A nanobody against ribosomal protein L7Ae

The surface covered by the binder on ribosomal protein L7Ae from Acidaminococcaceae comprised two helices, a short loop and the edge of a strand. All structures and effects on binding were computed, not measured, and may be mistaken.

Target sequence: MSEKDVAGALGLAQKAGKISSGDLGVKDALSGGKAKLLVIAADASPNTVKELKFLAEKASVPVISCMKRTELGLCIGKAPRAAVAVMDNGFAGLIMKKWNM

Starting nanobody sequence: EVQLLESGGGLVQPGGSLRLSCAASGRTLSDFSVGWFRQAPGKGREFVATISPDGDSTYYGDSVKGRFTISRDNSKNTAYLQMNSLRAEDTAVYYCAAVNAYVPGRIMADLIAYWGQGTQVTVSS

Here is the predicted structure of the unmutated complex.
């Protein structure tokens, strides 16, 4: 299942300091031009999804929908997260590769 | 698994038009961003156009903007490239490309998960 592989890659990116999470962290990463990939939890609220996709559009950041909020938080050692921003092109590419496998 | 099959290529005179189709099988394209790339002999693969999964966002390479239109019909699991005002420099093999992501703007080739085998477009008098 590609979700497990994505979770592993997100964990590595978090360990490398390349993840921003939490509402303000993700929005700051998008508006500040640091986000290279946005991962939104599959069970995020419709309003959250709409808002974050709008910000990703403005920032020209690709978006995937992957994992539940509890799983997304867990893979980076945090409480449940509606979204995480990946701030490194290398990790973003790895995650995209694993997600599309 | 997604399989992409391009069609609609052929020989056309300068100033002419062609419509390329990209039919998908295996999975629906509805969650996928779709793009078109082209490769002329002896050159690298060039980005042509991108369309978002819902069809609401499109983006074009500078060399085709205003002449080409990307579209999709999710009920037919198919994407299209309408090519107008064709020029000799548009001669290339055209590839359909897809990735399971919402991609605003230019889609980078290294993000592509699935490629079609290509269809030849030749613009010659």
């Amino acid at each position: 299942m590609s979700e497990k592989d994505v979770a592993g890659a997100l964990g590595l990116a978090q360990k490398a300091g390349k993840i921003s999470s939490g509402d303000l962290g993700v929005k700051d990463a998008l508006s500040g031009g640091k986000a290279k990939l946005l991962v939104i939890a599959a069970d995020a609220s419709p309003n959250t999804v709409k808002e974050l996709k709008f910000l990703a559009e403005k920032a020209s950041v690709p978006v995937i929908s992957c994992m539940k909020r509890t799983e997304l938080g867990l893979c980076i050692g945090k409480a449940p997260r509606a979204a995480v921003a990946v701030m490194d092109n290398g990790f973003a590419g790895l995650i995209m590769k694993k997600w599309n496998m | 698994e997604v399989q992409l099959l391009e069609s609609g290529g052929g020989l056309v005179q300068p100033g002419g038009s062609l419509r390329l189709s990209c039919a998908a099988s295996g999975r629906t394209l509805s969650d996928f961003s779709v793009g078109w790339f082209r490769q002329a002999p002896g050159k690298g693969r060039e980005f042509v156009a991108t369309i978002s999964p819902d069809g609401d966002s499109t983006y074009y390479g500078d060399s085709v903007k205003g002449r080409f239109t990307i579209s999709r019909d999710n009920s037919k699991n198919t994407a299209y490239l309408q090519m107008n005002s064709l020029r000799a420099e548009d001669t290339a093999v055209y590839y359909c490309a897809a990735v399971n992501a919402y991609v605003p703007g230019r889609i980078m080739a290294d993000l592509i998960a699935y490629w079609g085998q290509g269809t030849q477009v030749t613009v010659s008098s």

Residues were numbered sequentially along each chain, without an antibody scheme. The starting design, initially the current lead, relied mainly on its third binding loop, CDR3. There, Tyr102 paired with the backbone of target Val63 and hydrogen-bonded to target Glu57, while Ala101 and Leu111 rested on target Met96.

In the first trial, the predicted outcome of Tyr102→Phe, Val103→Pro, Pro104→Lys and Tyr114→Val for target engagement was a large loss. No reliable complex emerged. Phenylalanine lacked the hydroxyl available to target Glu57, but the four CDR3 replacements could not be judged separately.

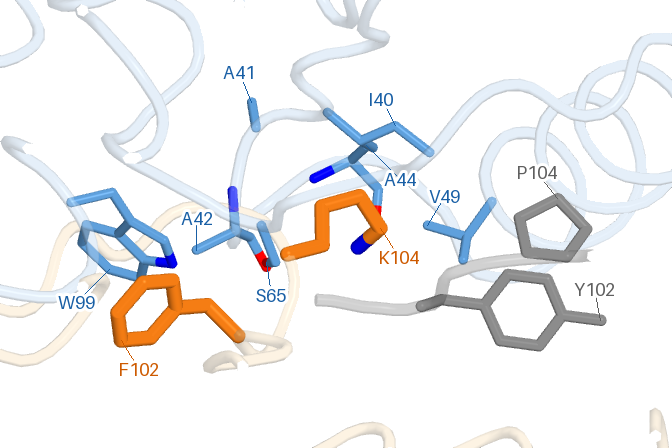
Tyr102→Phe and Pro104→Lys overlaid on the earlier pose near target Val49, Ser65 and Trp99, with old side chains gray, new ones orange and target residues blue. The close-ups each come from a single predicted structure, whose polar contacts are dashed; the text goes by what most predictions agree on, which may be fewer bonds.

For the binder carrying Met108→Pro, predicted association was favored over the current lead, and the replacement was kept. Neither residue at this CDR3 position touched the target consistently, but binder Tyr102 gained packing against target Glu57. Proline may have helped by stiffening the loop.

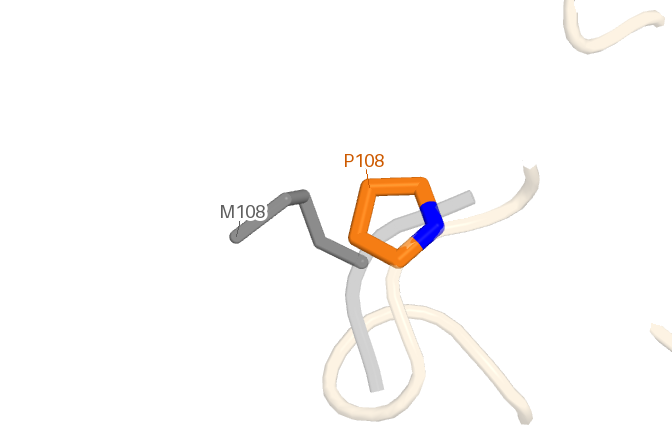
Met108→Pro, with no target residue close enough to be drawn.

The next trial concerned Asp110→Glu, and modelled binding worsened. Neither acid made lasting contact from CDR3, and binder Leu111 gained packing against target Met96, so the contacts left the loss unexplained.

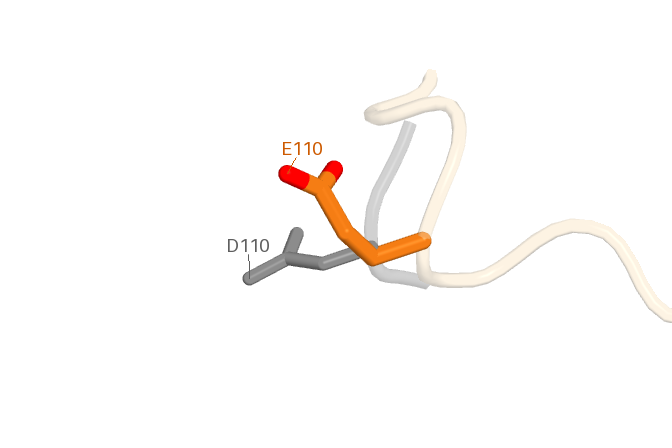
Asp110→Glu, with no target residue near enough to appear.

The variant with Val99→Leu, Tyr102→Ile, Pro104→Phe and Leu111→Phe was expected to bind about as well as the current lead, and was not kept. Ile102 preserved the backbone pairing but lost the hydrogen bond to target Glu57, and Phe104 lay against target Ala56 and Glu57. Leu99 reached target Met96, while Phe111 covered target Pro62, Ala92, Gly93 and Met96. Added nonpolar packing perhaps offset the losses.

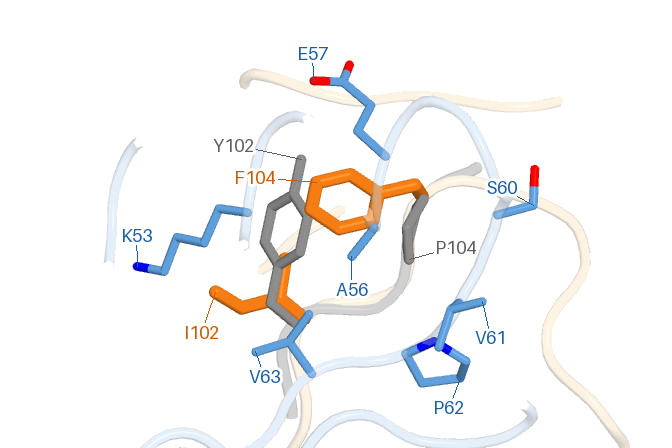
Pro104→Phe and Tyr102→Ile beside target Lys53, Ala56, Glu57 and Val63.

Once Ser33→Thr, Asp54→Ser, Ala109→Glu and Ala113→Gly were introduced, the computed interaction weakened. Of the replaced residues, only Ala113 had made steady contact, and removing its methyl group left little packing against target Asn100. Binder Ala101 left target Met96 while binder Leu111 gained contacts, so no single cause stood out.

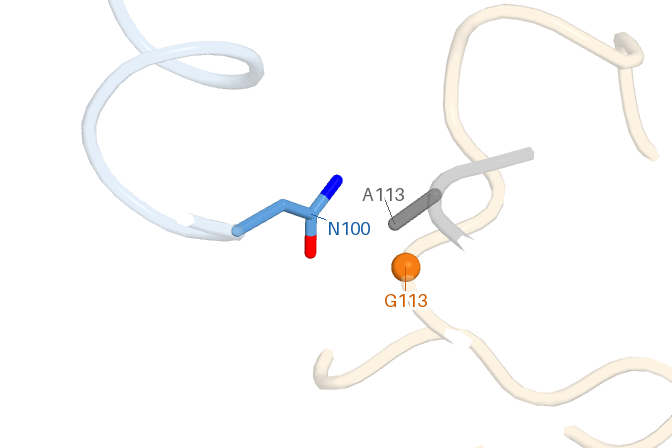
Ala113→Gly beside target Asn100.

The predicted result of Asp54→Gln, Asn100→Asp, Pro104→Thr and Tyr114→Ile was a severe loss of engagement. Binder Asn100 had made backbone hydrogen bonds with target Trp99 and Asn100, and binder Tyr114 had bonded to the latter's backbone. The variant could not be placed with confidence, leaving the fate of these bonds unknown.

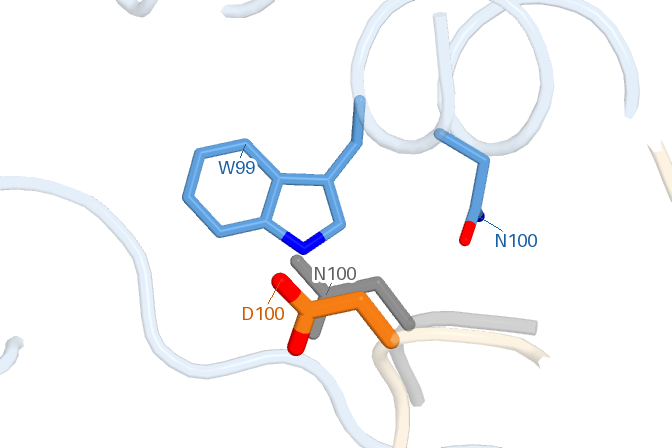
Binder Asn100→Asp beside target Trp99 and Asn100.

With Phe32→Leu, Asp54→Glu, Asn100→Leu and Ala101→His, modelled association was strongly disfavored relative to the current lead. No dependable pose was found. Leucine removed a polar group beside target Trp99, and histidine may have crowded the space where alanine had met target Met96.

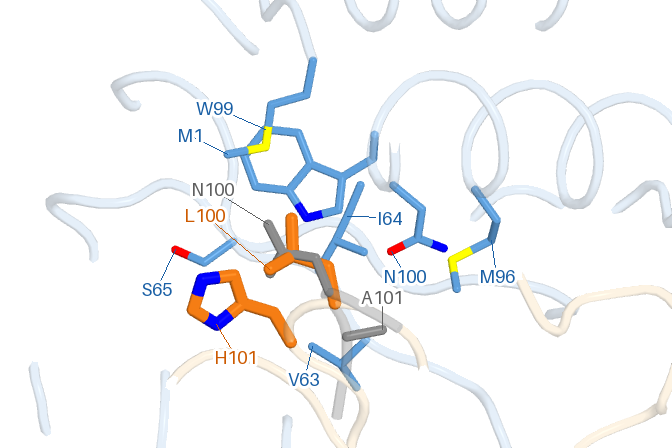
Ala101→His and Asn100→Leu near target Val63, Ile64, Met96 and Trp99.

Pro104→Met was tried alone, and predicted binding worsened sharply. Proline had fitted against target Glu57, Ser60 and Val61, where helix gave way to loop, whereas methionine yielded no credible complex. A compact ring probably suited this corner better than a flexible chain, although phenylalanine had been tolerated alongside other replacements.

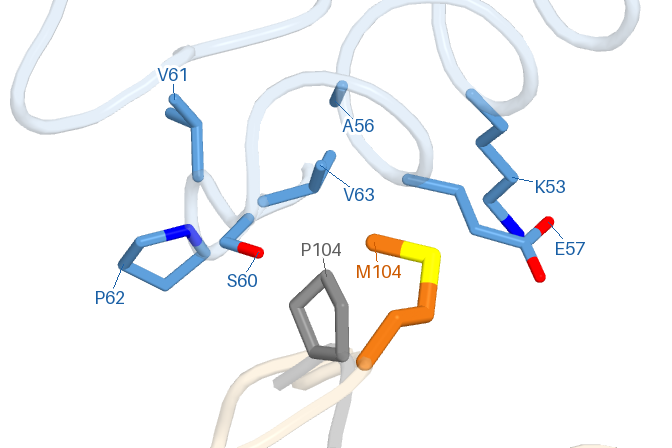
Pro104→Met beside target Glu57, Ser60 and Val61.

The variant with Val99→Leu, Asn100→Ala, Tyr102→Gly and Tyr114→His was expected to bind far less avidly than the current lead. Its placement was uncertain. It lacked the side chains that had lain against target Trp99, Lys53, Glu57 and Val63, and glycine may also have loosened the paired backbone.

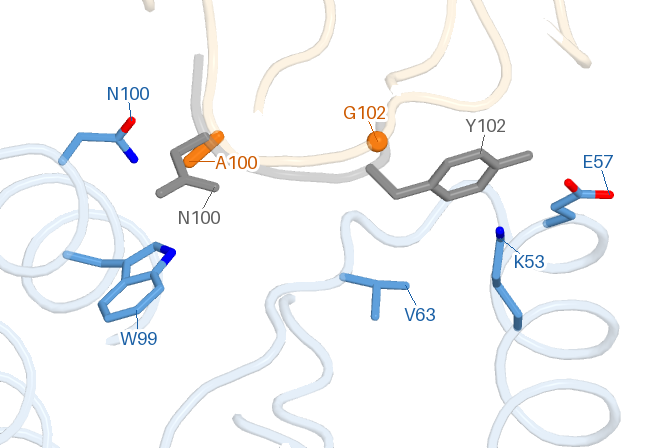
Asn100→Ala and Tyr102→Gly overlaid on the earlier pose, with target Lys53, Glu57, Val63 and Trp99.

After Arg106→Pro, Ile112→Val and Ala113→Gly entered CDR3, the modelled interaction strengthened, and all three were carried forward. Pro106 made no steady contact, and Val112 and Gly113 only grazed target Asn100. Elsewhere, binder Arg27 gained hydrogen bonds to the backbone of target Asn100 and Met101, as did binder Asn100 to that of target Trp99. The benefit thus seemed indirect, perhaps arising from loop shape.

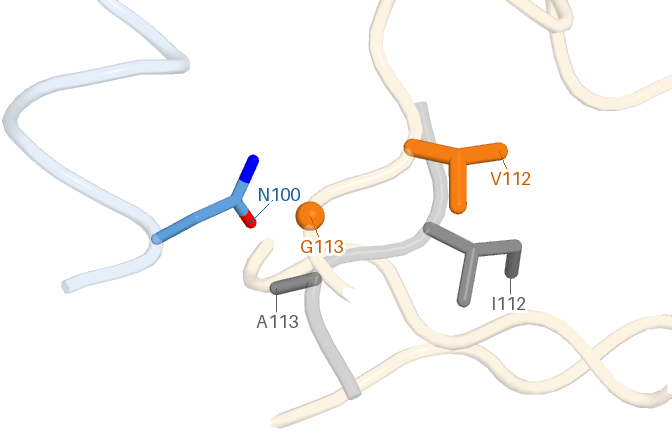
Ala113→Gly and Ile112→Val beside target Asn100.

The predicted outcome of Asp54→Thr, Val99→Ala, Ala109→Glu and Asp110→Glu was an improvement, and this variant became the current lead. Of the new residues, only Glu110 engaged the target, lying against its Met96 and Lys97 and making a backbone hydrogen bond to its Asn100. Binder Ser57, Pro108 and Val112 gained contacts with target Glu57, Met96 and Asn100, respectively, while the bonds gained in the preceding trial were lost. Glutamate's length and charge plausibly suited the nearby lysine, but its earlier loss alone suggested a dependence on context.

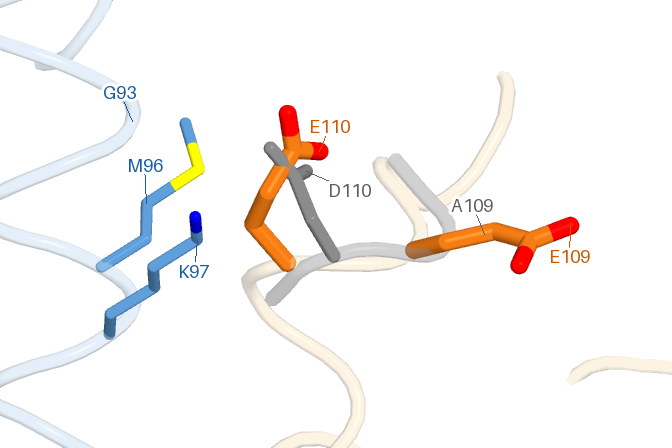
Asp110→Glu and Ala109→Glu near target Gly93, Met96 and Lys97, with the old binder overlaid on the new pose.

For the binder carrying Pro53→Met, Tyr102→Thr, Glu110→Asp and Leu111→Phe, computed association was heavily disfavored. Thr102 retained only the backbone pairing, and the shorter Asp110 no longer reached target Met96 or Lys97. Phe111 covered more of the target than leucine had, apparently without compensating.

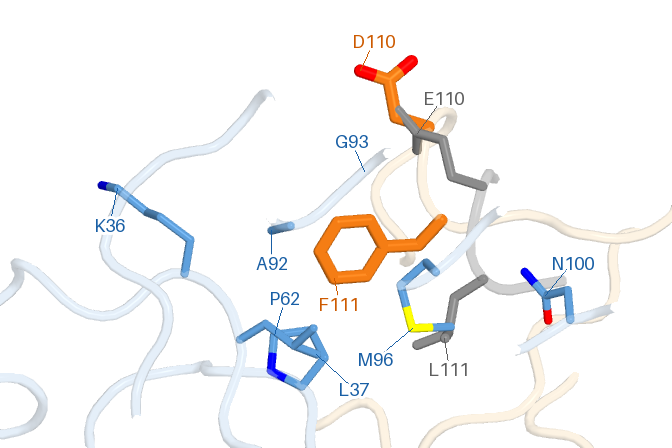
Leu111→Phe and Glu110→Asp near target Leu37, Pro62, Gly93 and Met96.

Next came Ala101→Gly, Pro104→Ala, Val112→Ala and Gly113→Ala, and predicted binding deteriorated greatly. No trustworthy pose remained. Removing the proline ring from target Glu57, Ser60 and Val61 was a plausible contributor, though this trial did not isolate it.

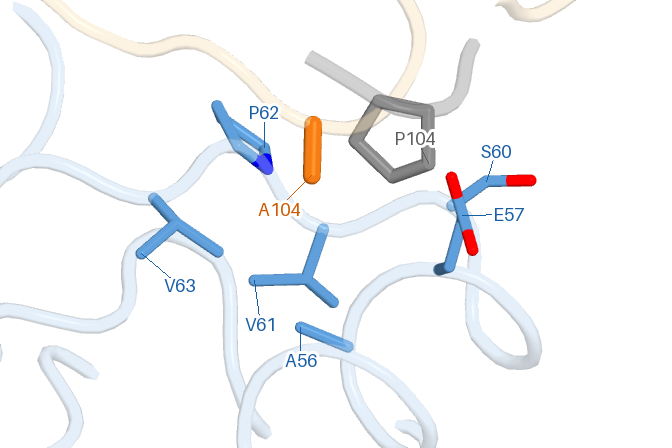
Pro104→Ala beside target Glu57, Ser60 and Val61.

The variant with Tyr102→Ala, Pro108→Tyr and Leu111→Phe was expected to bind much less avidly than the current lead. Ala102 kept the backbone pairing but lost tyrosine's contacts with target Lys53 and Glu57. Tyr108 lacked proline's packing against target Met96, and binder Glu110 lost its packing too. Again, the broader reach of Phe111 seemed insufficient.

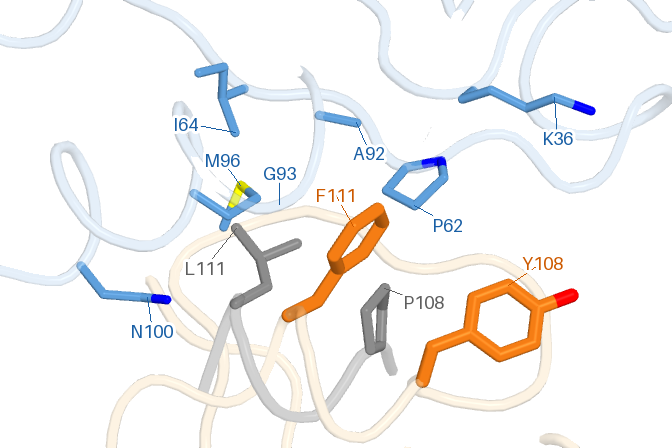
Leu111→Phe and Pro108→Tyr near target Pro62, Ala92, Gly93 and Met96.

Once Ser57→Asn, Ala101→Leu and Val112→Asn were introduced, the modelled interaction weakened markedly. Ser57 in CDR2 had hydrogen-bonded to target Glu57, and Val112 had made a backbone bond to target Asn100. Leucine may have been too bulky beside target Val63 and Ile64, but without a reliable complex the cause stayed open.

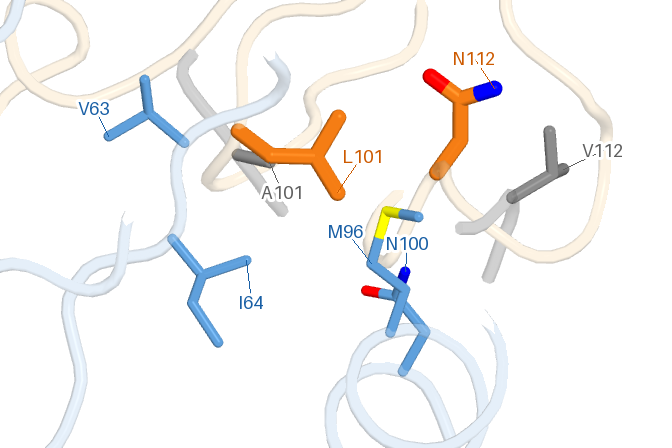
Ala101→Leu and Val112→Asn near target Val63, Ile64, Met96 and Asn100.

The computed effect of Tyr102→Trp, Pro104→Trp, Glu110→Trp and Leu111→Tyr on engagement was a large loss. The binder shifted, with Trp110 meeting target Asn89 and Gly93 instead of Met96 and Lys97. Tyr111 gained a hydrogen bond to the backbone of target Lys36, but Trp102 made none to target Glu57. Together, the larger rings probably could not fit the previous arrangement.

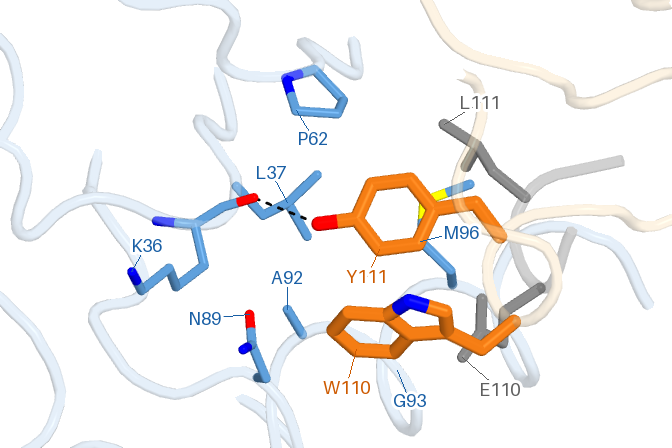
Leu111→Tyr and Glu110→Trp near target Lys36, Asn89, Gly93 and Met96.

For the binder carrying Tyr102→Trp, Glu110→Met and Gly113→Asp, predicted association was strongly disfavored relative to the current lead. Its position on the target was unresolved. Losing the hydroxyl near target Glu57 and the negative charge near target Lys97 may both have mattered.

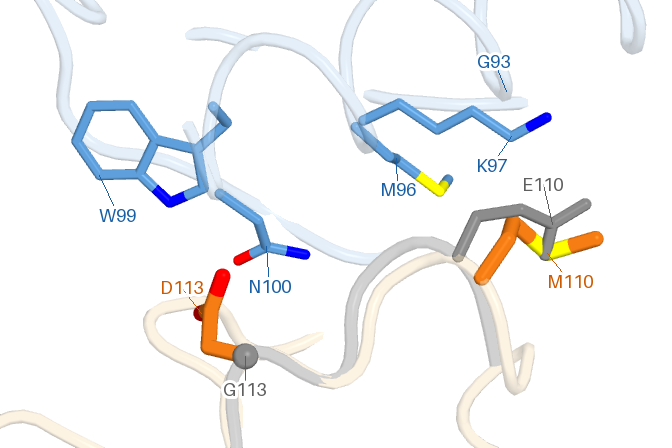
Glu110→Met and Gly113→Asp overlaid on the earlier pose, with target Met96, Lys97 and Asn100.

The best design came from the eleventh trial and was predicted to bind far better than the start, with a confidently modelled interface. It carried Asp54→Thr, Val99→Ala, Arg106→Pro, Met108→Pro, Ala109→Glu, Asp110→Glu, Ile112→Val and Ala113→Gly.

Final nanobody sequence: EVQLLESGGGLVQPGGSLRLSCAASGRTLSDFSVGWFRQAPGKGREFVATISPTGDSTYYGDSVKGRFTISRDNSKNTAYLQMNSLRAEDTAVYYCAAANAYVPGPIPEELVGYWGQGTQVTVSS

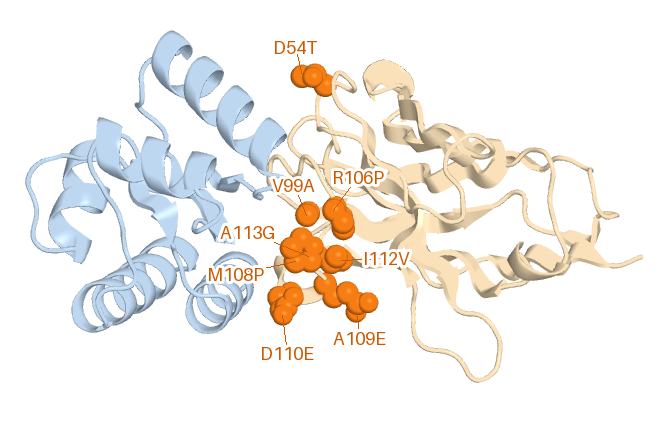
The final complex, with the target pale blue, the binder pale orange and side chains differing from the start as orange spheres.

Overall, the predictions favored a CDR3 that paired with the target's strand and reached both helices. On one side, they favored tyrosine at binder position 102, offering a ring to target Lys53 and Val63 and a hydroxyl to target Glu57, supported by a compact proline at 104 and a small polar serine at 57. On the other, they favored proline at 108, glutamate at 110 and leucine at 111 around target Met96, with backbone hydrogen bonds from positions 110 to 112 to target Asn100 and from binder Asn100 to target Trp99. Glutamate at 110 was favored only in company with other changes. The predictions argued against methionine at 104 and, less directly because replacements came together, against small residues or tryptophan at 102, bulk at 101, and replacing binder Asn100 or Tyr114. Broader aromatic contact did not by itself ensure better predicted binding.